Residue by residue on a minibinder against a phage major tail protein

Target, a major tail protein from unclassified Caudoviricetes (possibly one domain of it): MSSITTAQTIKLSTKASIVSLIGAGPTTQTLDMVEQEYTVEFDGYSQGQQKVADGVAGVVIVNSANMVLIASDQPLNMTVTVGSSSPFTIPSTKRFSYQSTEVVKIELENASGTEANVDYITTTP
Starting binder, a 93-residue minibinder: SKSKARFLLLPGLIADVDIDDRDDATSFEVRVGDQVLRRRVPHDKDDAESVDVETLRIKHDGDDHVLELKRVRRDGRNIVFLYFDGEFYLGYS

Predicted complex (target, then binder):
């Protein structure tokens, strides 16, 4: 028993900066902003961090049929399988978000030239 | 069921996405400033493969940009992608 009856907001951020000209008059301001934000119902979640060395492929993240959020400080190729589907690849991206009612498998490949630090969140219904 | 997403596309440019998944269709609404891209994707049973794209042109700070909702029908699924200037932001199925 027990499910969350209200939507919950999941925030996954790659650091972003905004410089206001007014704030830059005598001083320059940099604001840390959440690049993406989701409000979705879920019962449980898992969160992890993963390093992916340059030249490494086949690093797997699996969703149990709700949301997958991935943020990376280096661009990665992300190959996605939804349930029993044919896979498709999203090339060279620092972000991935996917909502599905089926299990989603994401395989990460780092061909960027630099080790990637990857944060991820998955949710279950 | 309903879900929401918000993306910082560029400094000063935010996309708000509402997804309403009902028994007969999934509806997508993407709002960027005062512009809105709406798309209804029926839950049909046709296995024929297809791709279609709806776009919204956006002007921001003197530059033109393209927001896309792309539907791919494949493997008995509708997969909907959100792109901004060719960059992937959200997938849904």

The site on the target is mostly β-strand. One stretch runs from E35 to V40 and another from R95 to S100, with V82, F88 and I90 adding greasy surface and the loop G83 to P87 at one side. In the starting model, the binder's strand 1 (S3 to L8) pairs with the first stretch and its strand 8 (E87 to S93) with the second. Strand 7 reaches F88, Y98, S85 and E102. Every structure and outcome here was computed by a structure prediction model, and none has been tested at the bench.

Round 1 combined two replacements, A5M on strand 1 and S93F on strand 8. The calculation strongly disfavored the pair, so the starting design remained the parent sequence. A5 had sat against the target's Y38, and M5 kept that contact and added Q99. S93 had hydrogen-bonded to Y98 and S100 and paired backbone to backbone with Q99. F93 lost all of those bonds and lay against V82, F88, Y98 and S100 instead. Trading a small polar residue for a bulky aromatic probably hurt here, though the two changes were not separated.

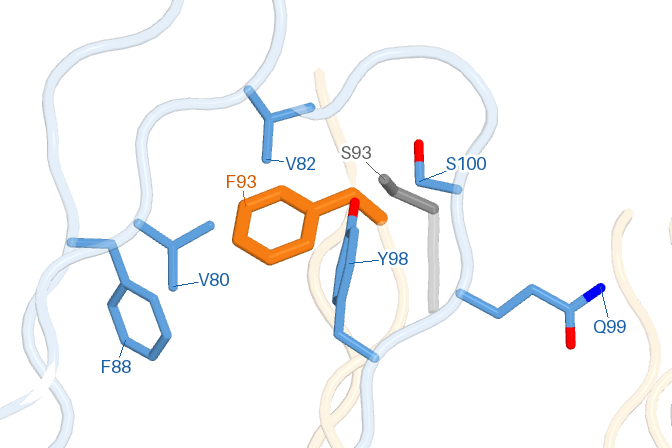
Close-up of S93F, with the old side chain in gray, the new one in orange and target residues including V82, F88, Y98 and S100 in blue. Here and below, any dashes link polar atoms that lie close in one sampled model; the discussion ignores those that don't recur across predictions.

Round 2 was a single replacement on strand 7, F81L. It was predicted to bind better and became the new parent sequence. F81 had touched the target's F88, and the smaller L81 still did. Nearby, the binder's R77 gained contact with V82 while I79 lost its contact with Y98. Those shifts are mixed and don't really explain the gain; at most, they suggest that an aromatic ring was not needed at 81.

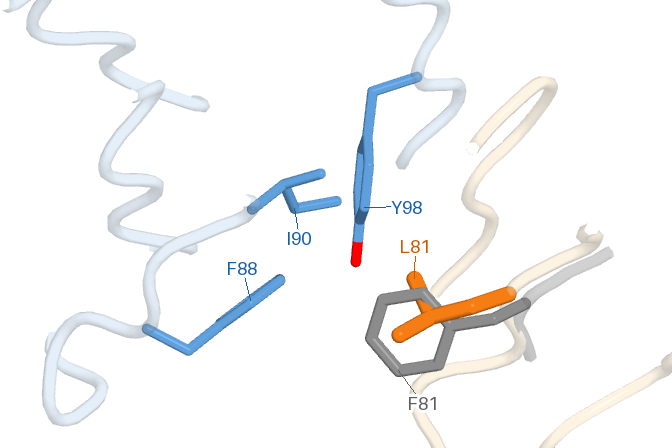
Close-up of F81L, with the target's F88, I90 and Y98.

Round 3 made the same kind of swap on strand 8, F88L. This one was predicted to bind far worse, and the parent sequence was kept. The binder's F88 (not to be confused with the target's F88) rested on the target's I90 and F96, and L88 was modelled touching the same two residues. The contact list therefore doesn't account for the drop. Loss of the aromatic ring beside F96 is a reasonable guess.

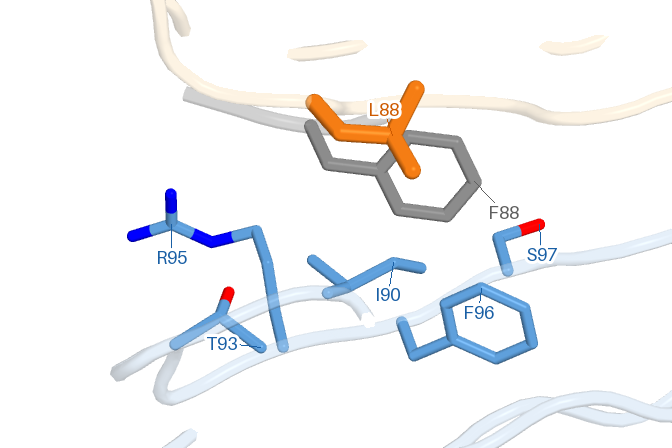
Close-up of F88L, with target residues including I90, R95 and F96.

Round 4 paired R74M on strand 6 with R77Y on strand 7. Predicted binding was about level with the parent sequence, which stayed in place. R74 had hydrogen-bonded to the backbone of S86 and P87, and M74 kept only contact with S86. R77 had formed a salt bridge with E102, bonded to the backbone of V82 and covered V82 and S85. Y77 gave up the charge but still covered V82, S85 and E102, and hydrogen-bonded to S84. Its size and polarity may have made up for the lost salt bridge.

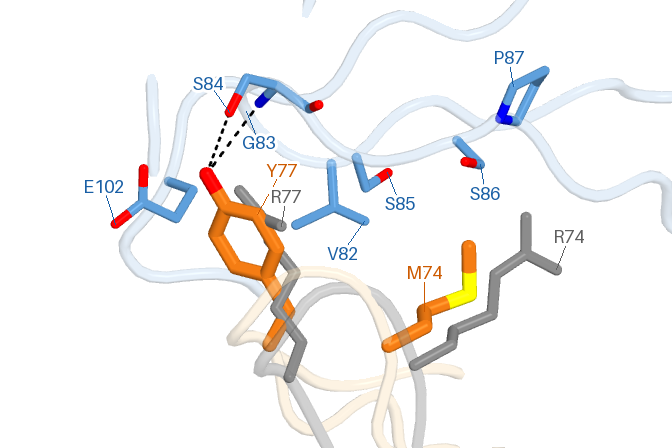
Close-up of R77Y and R74M, with target residues including V82, S84, S85, S86 and E102.

Round 5 returned to strand 1 with A5K. The calculation saw essentially no difference, and the parent sequence did not change. A5 had touched only Y38. K5 kept that, reached M67 and added a hydrogen bond to Q99. The extra contacts brought no predicted benefit, and the contact list doesn't say why.

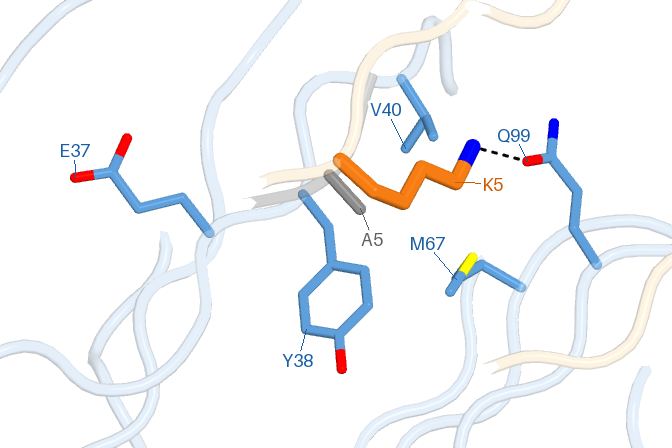
Close-up of A5K, with target residues including Y38, M67 and Q99.

Round 6 tested R74K together with Y92F on strand 8. The pair was predicted to bind about as well as the parent sequence, which was retained. K74 swapped R74's bonds to the backbone of S86 and P87 for one to the S86 side chain. F92 stayed against Q99, just as Y92 had. Both replacements are conservative, one keeping the positive charge and the other the aromatic ring, which fits the flat result.

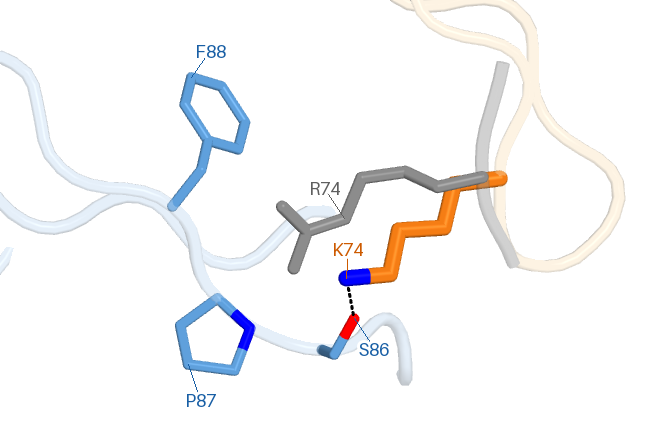
Close-up of R74K, with the target's S86, P87 and F88.

Round 7 lengthened an acid in the loop before strand 7, D75E. Again the prediction barely moved, and the parent sequence stood. D75 had touched S85 and hydrogen-bonded to the backbone of S86. E75 kept both interactions and added contact and a hydrogen bond with the S86 side chain. With the negative charge unchanged and the same serines engaged, a neutral outcome is unsurprising.

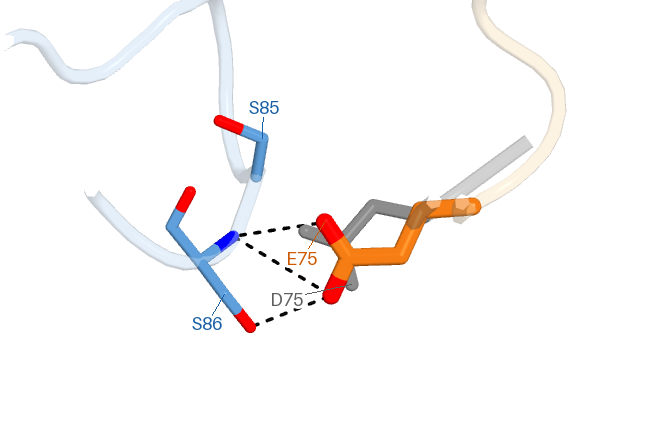
Close-up of D75E, with the target's S85 and S86.

Round 8 joined F7L on strand 1 to G91S on strand 8. Together they were strongly disfavored, and the parent sequence was kept. L7 still touched Q36 and Y38, as F7 had. S91 kept the backbone pairing of G91 with S97 and Q99, and even added a hydrogen bond to the backbone of S97 and contact with Y98. Elsewhere, R77 lost its bond to the backbone of V82 and L90 its contact with S97. Those losses look small beside the size of the drop, and the round can't say which replacement was responsible.

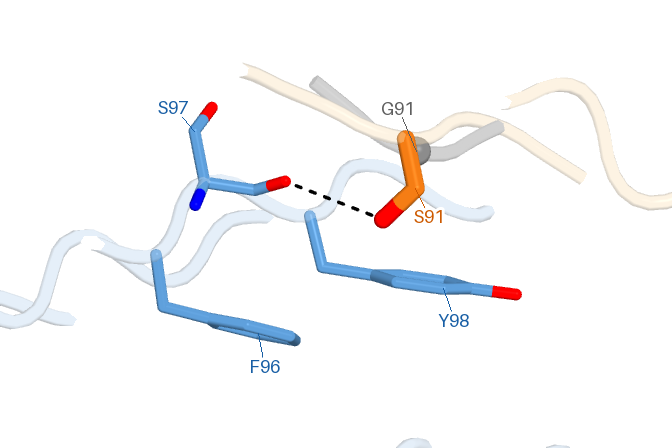
Close-up of G91S, with the target's F96, S97 and Y98.

Round 9 was R6K on strand 1. It was predicted to bind about as well as before, so the parent sequence carried on. R6 met the target through backbone pairing with E37, and K6 did the same. Since the recorded contact comes from the backbone, and the positive charge was kept, little change would be expected.

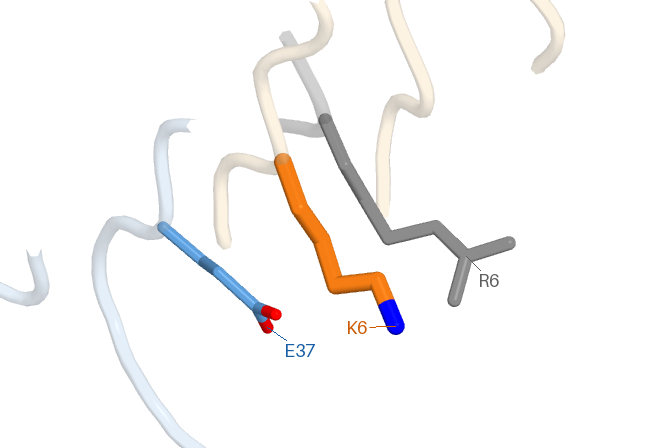
Close-up of R6K, with the target's E37.

Round 10 cut a long side chain short with R77S. The calculation disfavored it, and the parent sequence remained. R77 had joined E102, V82 and S85 in one reach, while S77 kept only a faint contact with S85. Serine is probably too short, and it carries no charge to offer E102.

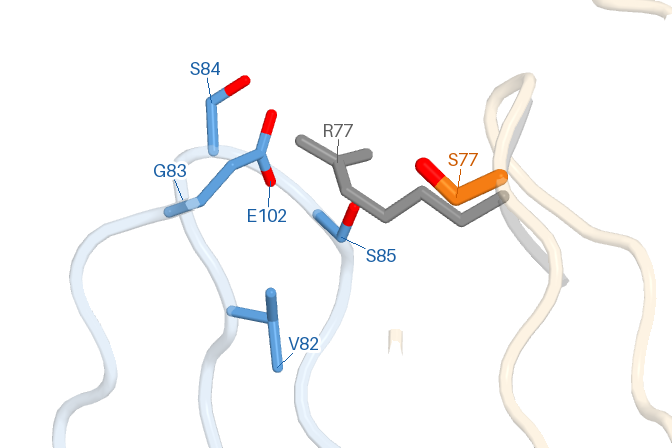
Close-up of R77S, with target residues including V82, S85 and E102.

Round 11 put a different side chain at the same position, R77H. It too was predicted to bind worse, leaving the parent sequence as it was. H77 still touched E102 and hydrogen-bonded to it, but contact with V82 and S85 was gone. Keeping E102 alone was apparently not enough.

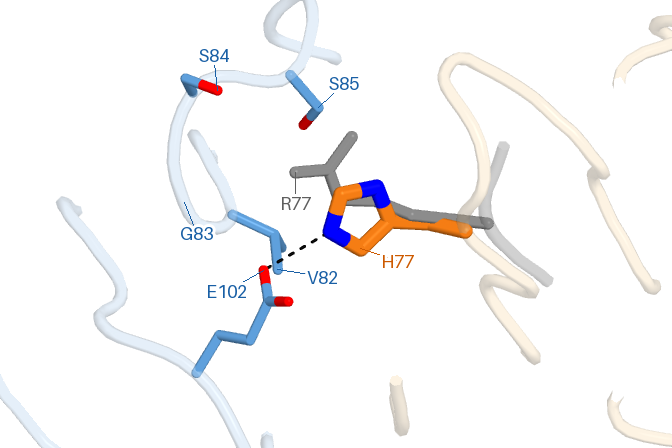
Close-up of R77H, with target residues including V82, S85 and E102.

Round 12 combined A5R with G91F. The pair was predicted to bind far worse, and the parent sequence was kept. The model could not place this variant against the target with any confidence, so there are no new contacts to read. A large aromatic replacing glycine, where strand 8 pairs with S97 and Q99, is a plausible problem, but A5R was changed too.

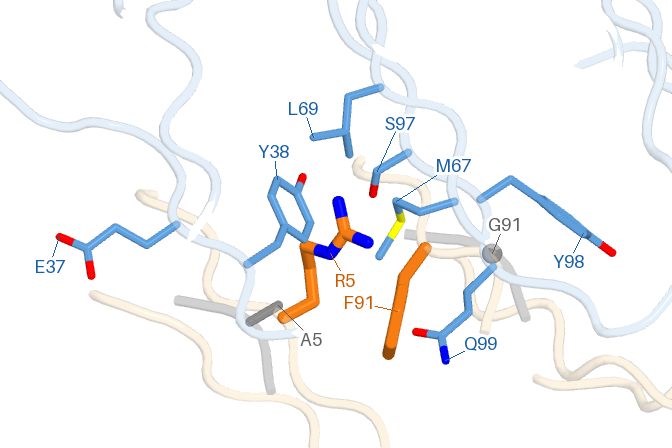
Close-up of G91F and A5R, the variant laid onto the earlier design's pose, with target residues including Y38, S97, Y98 and Q99.

Round 13 changed position 91 alone, with G91N. It was strongly disfavored, and the parent sequence held. Once more the model gave no reliable placement, so the loss of contacts can't be itemised. With no partner replacement to blame, the result suggests that even a mid-sized polar side chain is poorly tolerated at 91.

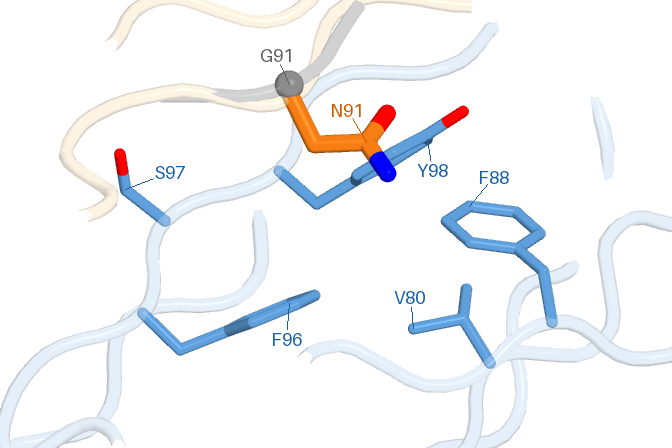
Close-up of G91N, the variant laid onto the earlier design's pose, with target residues including F96, S97 and Y98.

Round 14 brought in F7H on strand 1 and L90Q on strand 8. The double replacement was predicted to bind better and became the new parent sequence. F7 had rested on Q36 and Y38; H7 kept both and added a hydrogen bond to Q36. L90 had touched S97, and Q90 made only slight contact with Y38 and S97. The binder's I79 also regained Y98. A polar, still aromatic side chain beside Q36 may have helped, but the gain belongs to the pair.

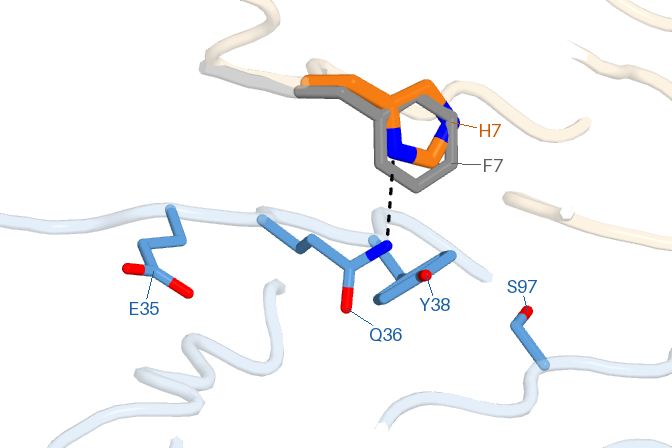
Close-up of F7H, with target residues including Q36, Y38 and S97.

Round 15 set L8K on strand 1 alongside I79S on strand 7. The calculation disfavored the combination, and the parent sequence was unchanged. K8 kept L8's backbone pairing and side-chain contact with E35. I79 had lain against F88 and Y98, and S79 hardly met either. Losing that greasy contact is the likelier cause, though the two were not tested apart.

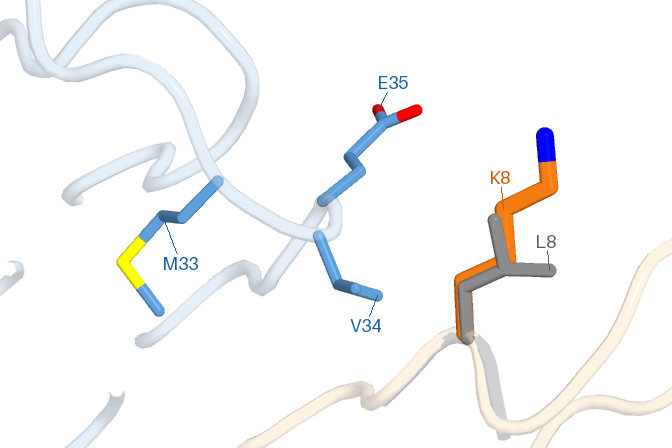
Close-up of L8K, with the target's M33, V34 and E35.

Round 16 paired R6W with Q90M. It was predicted to bind far worse, so the parent sequence stayed. W6 gained contacts with Q36, Y38, S97 and Q99, including a hydrogen bond to Q99, and M90 touched S97. Meanwhile S3 lost V40 and Q99, and K4 lost its backbone pairing with T39. The bulk of tryptophan may have disturbed the start of strand 1, though Q90M can't be ruled out.

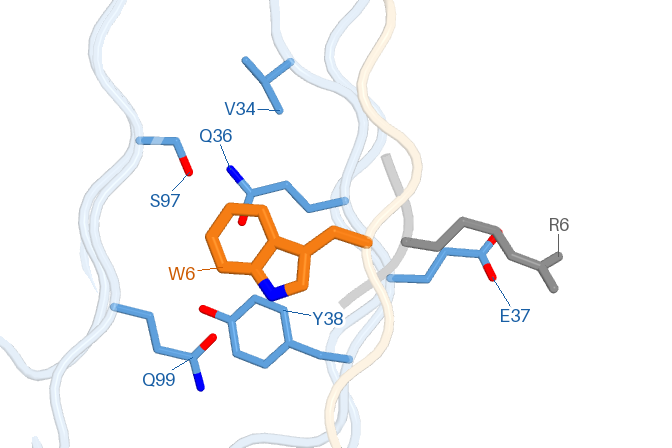
Close-up of R6W, with target residues including Q36, Y38, S97 and Q99.

The best design overall is the starting sequence with F7H, F81L and L90Q, predicted to bind far better than the start: SKSKARHLLLPGLIADVDIDDRDDATSFEVRVGDQVLRRRVPHDKDDAESVDVETLRIKHDGDDHVLELKRVRRDGRNIVLLYFDGEFYQGYS

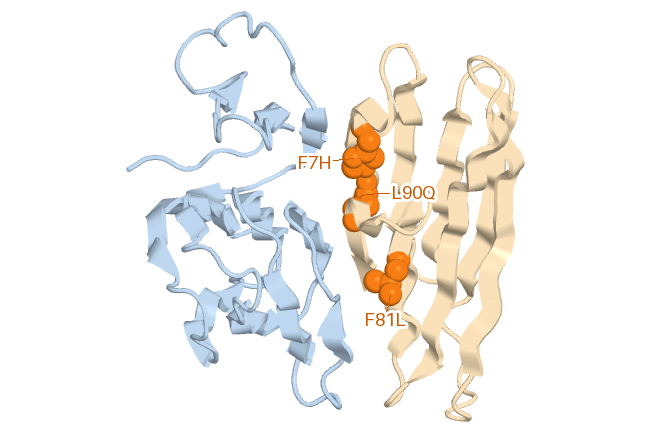
The whole final complex, target in pale blue and binder in pale orange, with the side chains that differ from the start as orange spheres.

What the predictions favor for this target is a binder whose two strands keep their backbone pairing with E35 to T39 and with S97 to Q99. Glycine at 91 looks close to essential: asparagine alone was strongly disfavored, and serine and phenylalanine fared no better in company. Phenylalanine is favored over leucine at 88, against I90 and F96, whereas leucine is favored over phenylalanine at 81, against the target's F88. Position 77 wants a side chain large enough to cover V82 and S85 as well as E102; arginine does this, tyrosine held up alongside R74M, and serine and histidine fell short. Conservative swaps at 6 and 75 were tolerated, as was lysine at 5. Histidine at 7 with glutamine at 90 is a favorable pair, its credit unassigned. With less certainty, because other changes came along, keep a small polar residue at 93 and a greasy one at 79, and avoid tryptophan at 6.